Engineer: The target is a TOBE domain-containing protein from an unclassified Persephonella, possibly just one domain of it, and the binder is a 90-residue minibinder.

Target sequence: MNKISGEIVEISSSENISLIAVNTGSRILYSLVVETPETAKYLKIGEKIYLLVKETEIALAKDMQSCQTSFLNQINCTVEKIISGKVLSKIVLNCETCQLKSILPSKAIKQMSLKENENVVALIKANEITIMEANG

Starting binder: GSYVLTYDPKKKGTKENLRKSRIYIDIIKNANDDDTFIVEYGGKPGISSGKVMKSLLEATKEVYDNDPDSKLSEDEKEDEIIDVVFQLLQ

Predicted complex (target, then binder):
């Protein structure tokens, strides 16, 4: 599980669903949650939280100049390490203010010809990020 | 070591037990290898849990075992492998 520190800066709610904007220092990331400020006390502007992202939910792209996508979360990273098995690979990413880990099919890593020290964009759907309250 | 995941029918899963997937894995590790049972996957019964789970564990464990710079204890590595396996099942 990847864990990114941040602060809630915007909340957009409709019925039981909220889009939460979180300032992580280097960029704003977005989480789509099935909670509202009325159902979850931690959902307020200025709240310190962690964003949680599964390793299997981080996609990678190279050479995204001028490419428009529906990914609200795009994080500039460099590839620190690639650990490959036959079917699965784990990619360790140095991102702007954090380290992220992605688990992807080894076929995708081969098709991309992904190498250590390459620049990539980590792509994460807003519904694949959740929020955890920060302790203390 | 290798993981063998089996489901005890006396502790048959509910939706709450699926949310506590680590508890299921601990129970399965203590079960007899001949007691392979159907595990509820995403609320859909009928998956052969023993073979599927073993294959996912082996593929995931290979990635973690191939990391020469790992500072994870054996228990920490097991926890991460199990977490990734359950991510792949969802």

What is the site like?

Analyst: It spans several strands and loops. The target's I83, L88 and I103 offer hydrophobic surface near its K81 and K90, and a polar loop carries its K54, E55 and T56. The binder lays its second and third helices across this face. All structures and outcomes here are computed, so better and worse reflect predictions about the interface, not measured affinities.

Engineer: Each mutant is compared with the best design so far, the template. Edits always name binder residues. What does T60→V do?

Analyst: T60, in the second helix, only grazes the target's L88. Predicted binding is essentially unchanged, and the template stays. Valine grazes the same leucine, so swapping a hydroxyl for a methyl probably matters little this far from close contact.

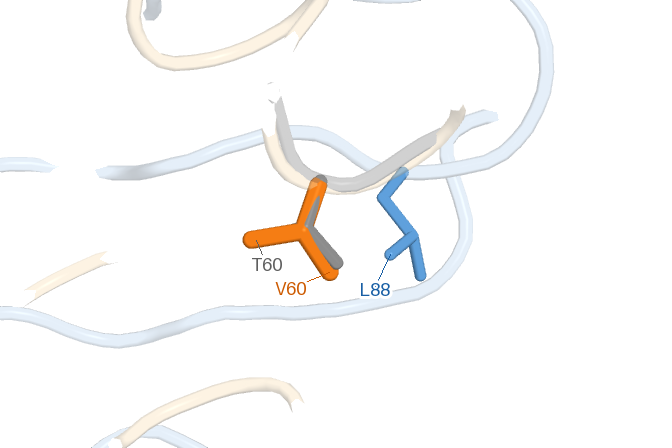
T60→V beside the target's L88, with the old side chain gray, the new one orange and target residues blue. The close-ups each come from a single predicted structure, whose polar contacts are dashed; the description keeps to bonds found in a majority of the models.

Engineer: And T60→K/Q87→T?

Analyst: Besides the marginal T60, this replaces Q87 in the third helix, which rests against the target's K54 and T56 and hydrogen-bonds to the backbone and side chains of E55 and T56. The mutant is predicted to impair binding severely and is dropped. No reliable bound arrangement emerges. Threonine may be too short for glutamine's bonds, but the lysine could also contribute.

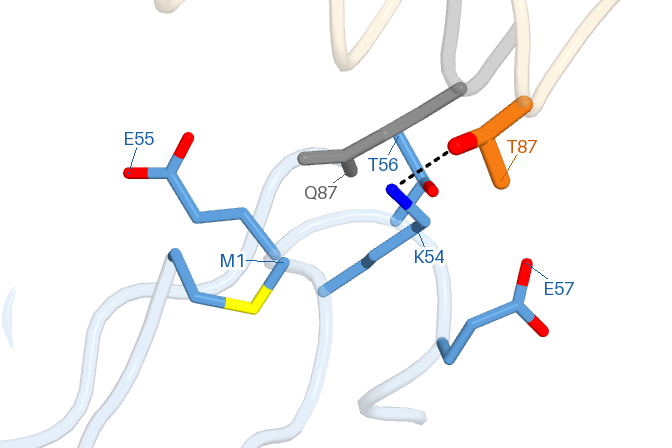
Q87→T with the target's M1, K54, E55, T56 and E57.

Engineer: What about V63→E/D67→Y?

Analyst: V63, in the second helix, nestles among the target's I83, L88, S89 and K90. D67, in the following loop, forms a salt bridge with the target's K81 and lies against I83. A large loss of binding is predicted, so neither edit is kept. The binder's placement becomes uncertain. Putting a charge on a hydrophobic patch and removing a salt bridge are both plausible causes.

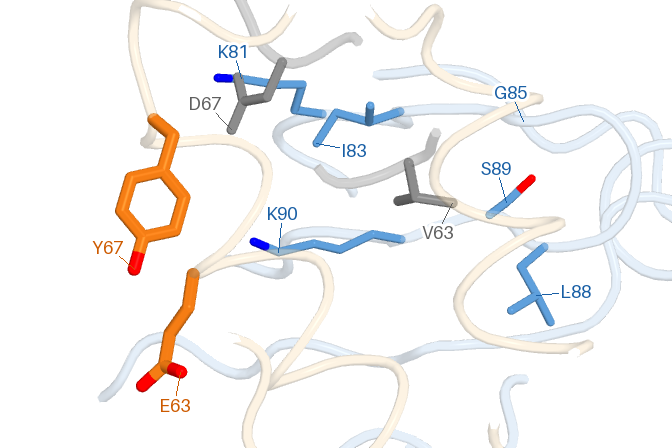
V63→E/D67→Y laid onto the template's pose, with the target's K81, I83, L88, S89 and K90.

Engineer: How does D67→Y/L88→A fare?

Analyst: D67 again gives up its place by the target's K81 and I83, while the binder's own L88, in the third helix, normally leans on the target's T56. This too is predicted to impair binding greatly, with no dependable pose, and the template stands. Tyrosine at 67 is common to both mutants, which makes it suspect, though alanine's smaller surface could also cost packing.

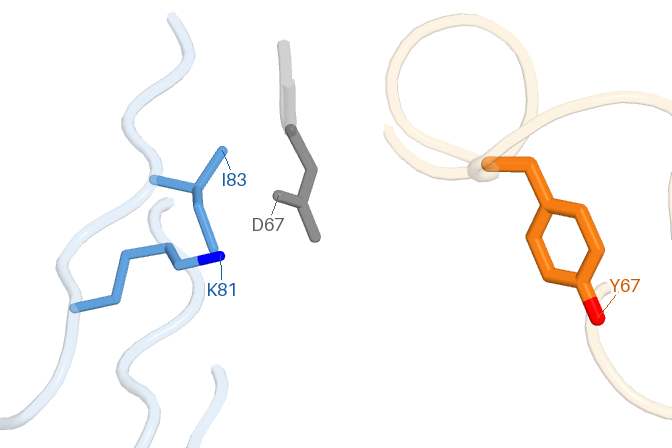
D67→Y laid onto the template's pose, with the target's K81 and I83.

Engineer: What happens with S48→A?

Analyst: S48 sits in the third strand and makes no lasting contact with the target. The edit is predicted to improve binding greatly, and this mutant becomes the template. Alanine makes no lasting contact either, but the binder's P9 and Y41 now meet the target's M1, and its K10 meets M132. The effect looks indirect, perhaps a change in how the binder folds or sits.

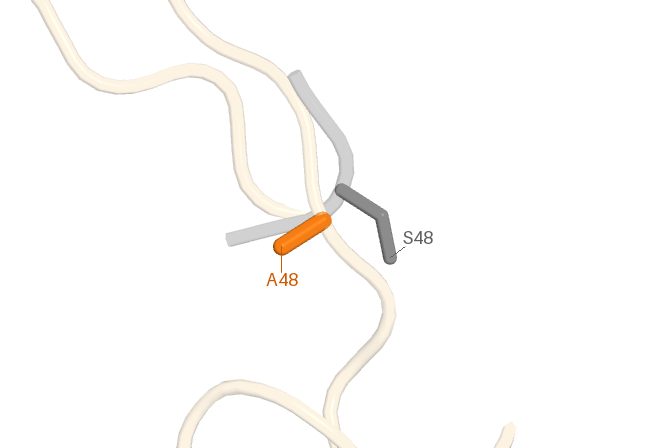
S48→A, with the old binder laid onto the new pose and no target residue close enough to draw.

Engineer: What comes of K12→W/Q87→D?

Analyst: K12, in a loop, brushes the target's M1 and E55, while Q87 bonds to the E55 and T56 loop. Predicted binding falls sharply, so the template stays. Tryptophan lies against M1, but the binder's P9, K10 and Y41 lose their methionine contacts. Aspartate gains a salt bridge to the target's K54 and still bonds to T56, yet loses the backbone bonds and sits near the negative E57. Either edit could be responsible.

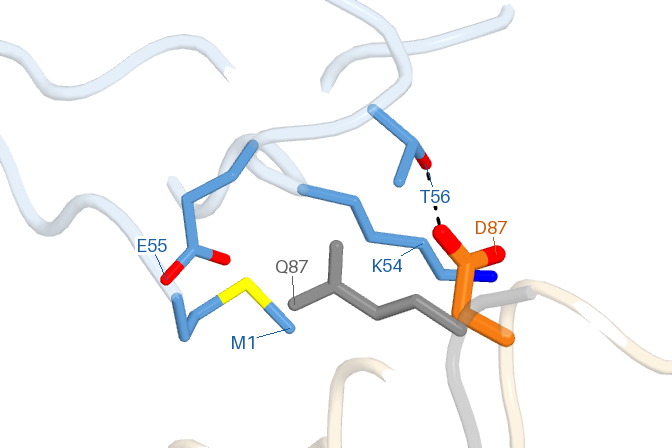
Q87→D with the target's M1, K54, E55 and T56.

Engineer: And D67→R alone?

Analyst: The aspartate pairs with the target's K81 and touches I83. Arginine is predicted to impair binding heavily and is not kept. It still touches I83, but the salt bridge is gone and a positive side chain now lies near a lysine. Together with the tyrosine mutants, this suggests that position 67 needs its negative charge.

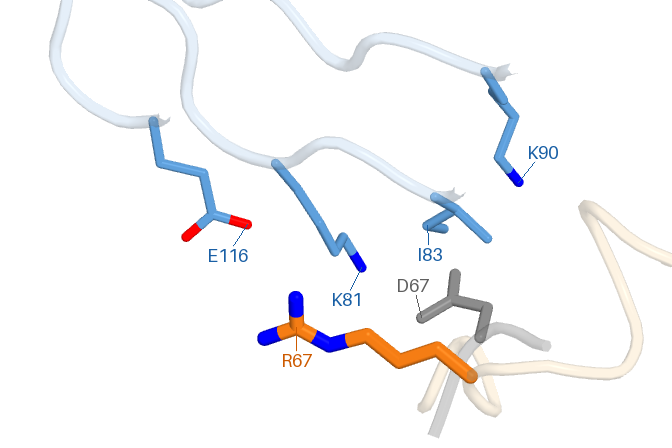
D67→R with the target's K81, I83, K90 and E116.

Engineer: What about D69→E?

Analyst: D69, in the same loop, also forms a salt bridge with the target's K81. The prediction hardly moves, and the template is retained. Glutamate only skims K81, so this bridge appears dispensable, perhaps because the binder's D67 already partners that lysine.

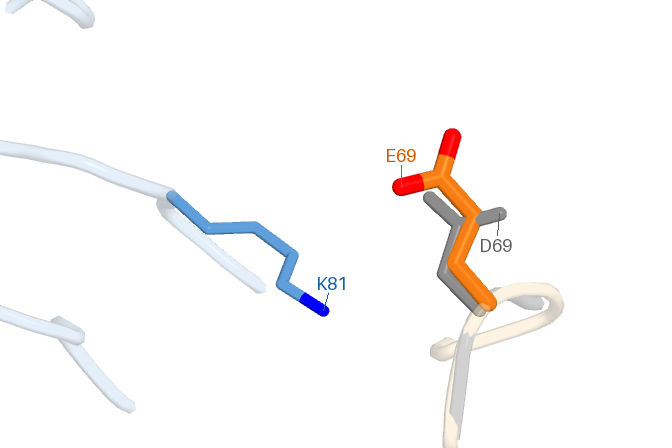
D69→E beside the target's K81.

Engineer: How about D83→E?

Analyst: D83, in the third helix, hydrogen-bonds to the backbone of the target's M1 and sits near the like-charged E55. Binding is predicted to stay about level, so aspartate remains. Glutamate keeps the bond and adds packing on M1, and the binder's E80 gains a salt bridge to the target's K90. The likely repulsion from E55 persists, and the extra contacts bring no clear benefit.

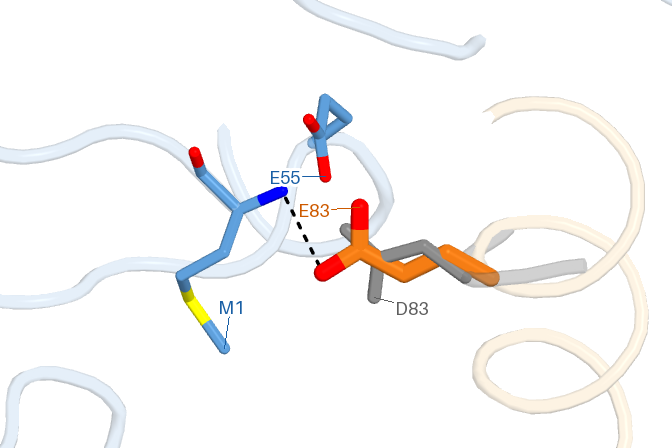
D83→E with the target's M1 and E55.

Engineer: What does A59→Q/D69→E give?

Analyst: A59, in the second helix, is just within reach of the target's L88, and D69 bridges to K81. No real change in binding is predicted, and neither edit is adopted. Glutamine brushes the target's V87 and L88, and glutamate again skims K81. The binder's E62 and N66 lose their bonds to the backbone of the target's K86 and S84, while its D67 and D83 gain packing on K81 and M1. These shifts may be minor, or may cancel.

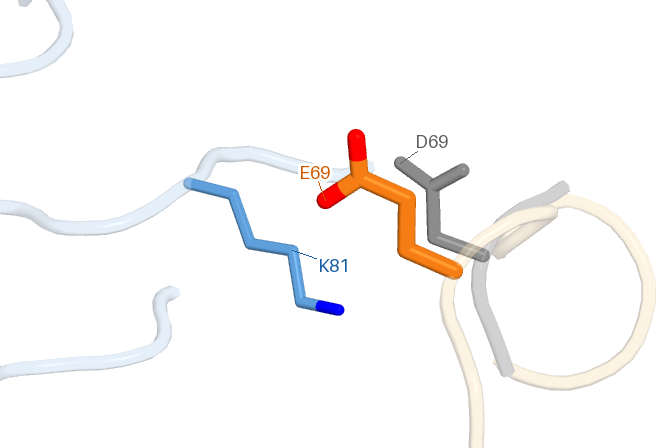
D69→E next to the target's K81.

Engineer: And K12→V/D69→F?

Analyst: K12 lightly touches the target's M1 and E55, and D69 has its bridge to K81. The predicted effect is neutral, leaving the template in place. Valine grazes only M1, while phenylalanine lies against K81, presumably along its hydrocarbon stem. Position 69 apparently needs no charge.

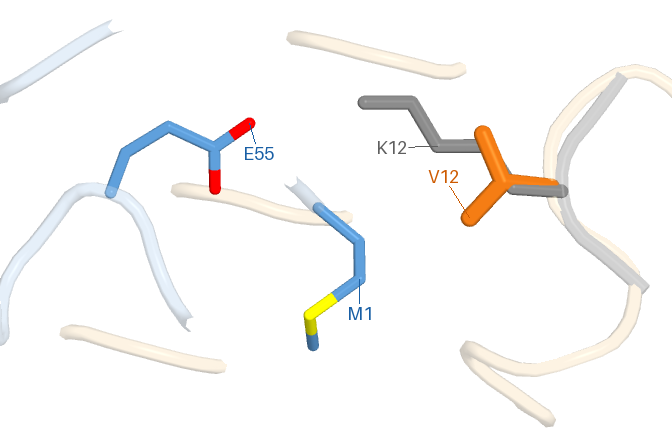
K12→V with the target's M1 and E55.

Engineer: What about Y41→V/V63→I?

Analyst: Y41, in the second strand, rests on the target's M1 and K54, and V63 occupies the patch around I83 and L88. The pair is predicted to impair binding substantially and is discarded. Valine at 41 no longer holds any contact. Isoleucine keeps the target's L88, S89 and K90 but trades I83 for I103, and the binder's K10 and Y64 come away from the target's M132 and K90. The bulkier branch may shift the helix, though the lost tyrosine could matter too.

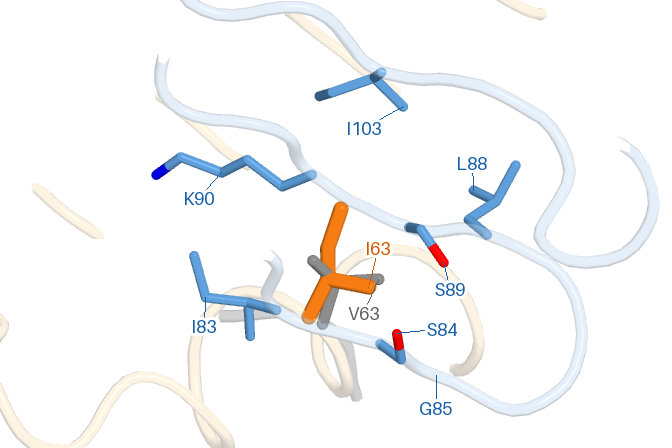
V63→I with the target's I83, L88, S89, K90 and I103.

Engineer: How does Q87→E do by itself?

Analyst: Q87 has its hydrogen bonds to the target's E55 and T56. Glutamate is predicted to impair binding, plainly though not drastically, so glutamine stays. The packing and backbone bonds survive, with a new bond to the backbone of the target's M1. But the bond to E55's side chain gives way to neighbouring negative charges. The likely reason is that glutamine's amide can donate a hydrogen bond, which a carboxylate of the same size cannot.

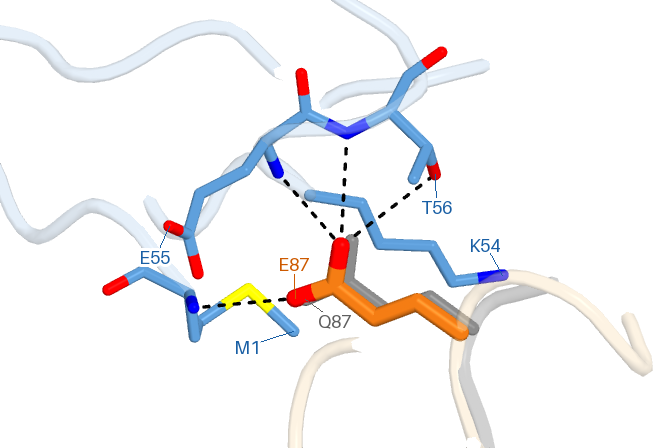
Q87→E with the target's M1, K54, E55 and T56.

Engineer: What happens with P45→L/E78→L?

Analyst: P45 is in the third strand and E78 in the third helix, and neither has a persistent target contact. Together the edits are predicted to improve binding, and both enter the template. Neither leucine engages the target, so contacts don't explain the gain. Leucine suits regular strands better than proline and also favors helices, so a steadier fold is possible.

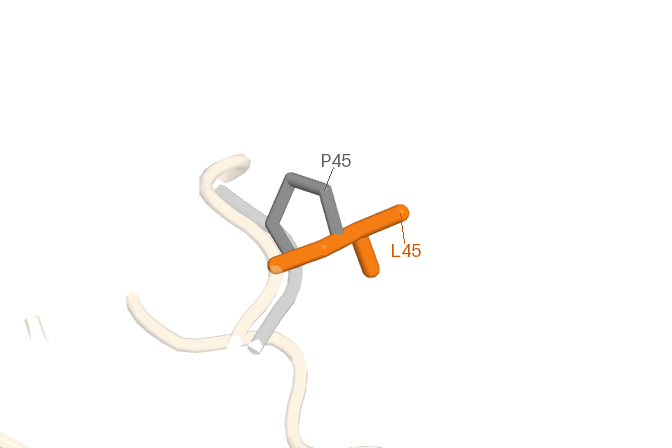
P45→L, with no target residue near enough to draw.

Engineer: And K12→Q/I27→R?

Analyst: K12 now just grazes the target's M1, and I27, in the first helix, has no stable contact. Predicted binding improves, making this the template. Glutamine hydrogen-bonds to M1's backbone, while arginine stays off the interface. The binder's E80 gains salt bridges to the target's K90 and K101, and its Y41 leaves M1. The new polar contacts may explain the gain, but neither edit can be credited alone.

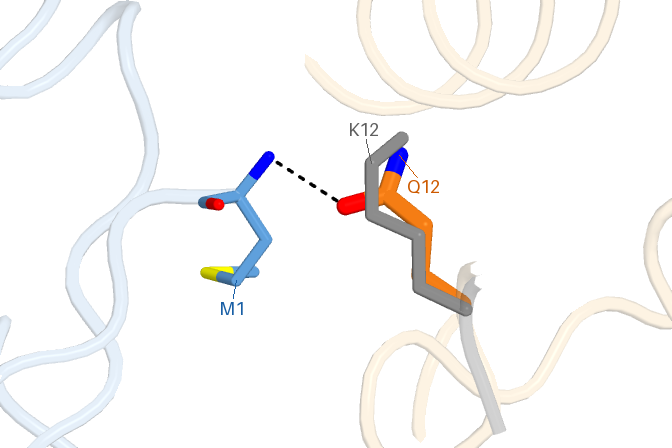
K12→Q beside the target's M1.

Engineer: What about Y64→L/Q87→T?

Analyst: Y64, in the second helix, lies against the target's K90, and Q87 still bonds to E55 and T56. The mutant is predicted to impair binding by a wide margin and is not adopted. Leucine keeps the K90 contact. Threonine touches the target's K54 and T56 but makes none of glutamine's hydrogen bonds, and the binder's K10 loses the target's L52 and M132. The missing bonds are the likelier cause, though leucine may share the blame.

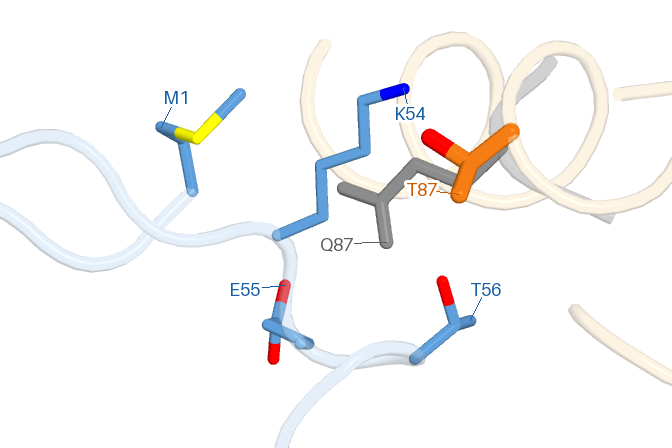
Q87→T with the target's M1, K54, E55 and T56.

Engineer: Which design comes out best overall?

Analyst: The one carrying K12→Q/I27→R/P45→L/S48→A/E78→L. It is predicted to bind far better than the start, with a confidently modelled interface.

Final binder: GSYVLTYDPKKQGTKENLRKSRIYIDRIKNANDDDTFIVEYGGKLGIASGKVMKSLLEATKEVYDNDPDSKLSEDEKLDEIIDVVFQLLQ

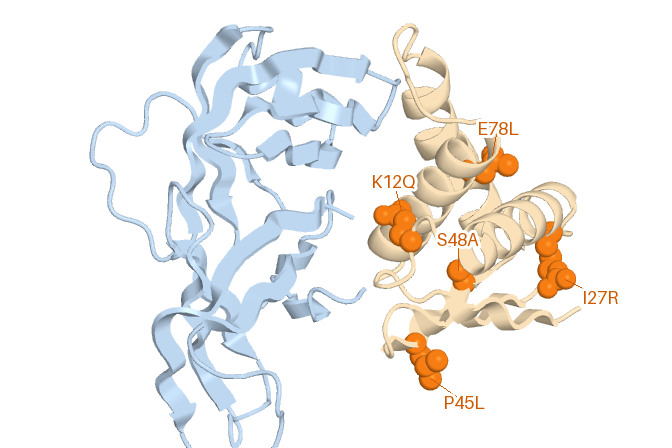
The final complex, with the target pale blue, the binder pale orange and side chains that differ from the start as orange spheres.

Engineer: So what does this target want from a binder?

Analyst: The predictions favor an acidic side chain at binder position 67, facing the target's K81, and a neutral amide at 87 that reaches E55 and T56. They retain a compact hydrophobic valine at 63 against the target's I83 and L88, although that position never changes alone. Around these, the binder's V84 and L88 cover the target's I103 and T56, its E80 pairs with K90 and K101, and its P9, K10 and Q12 engage M1, L52 and M132.

Binder positions 59, 60, 69 and 83 appear to tolerate the side chains tried in the neutral mutants. Residues away from the interface deserve attention too, as alanine at 48 and the leucine pair at 45 and 78 show. The predictions argue against a positive charge at 67 or a negative one at 87 and, less certainly, against tyrosine at 67, a shorter side chain at 87, or extra charge or bulk at 63.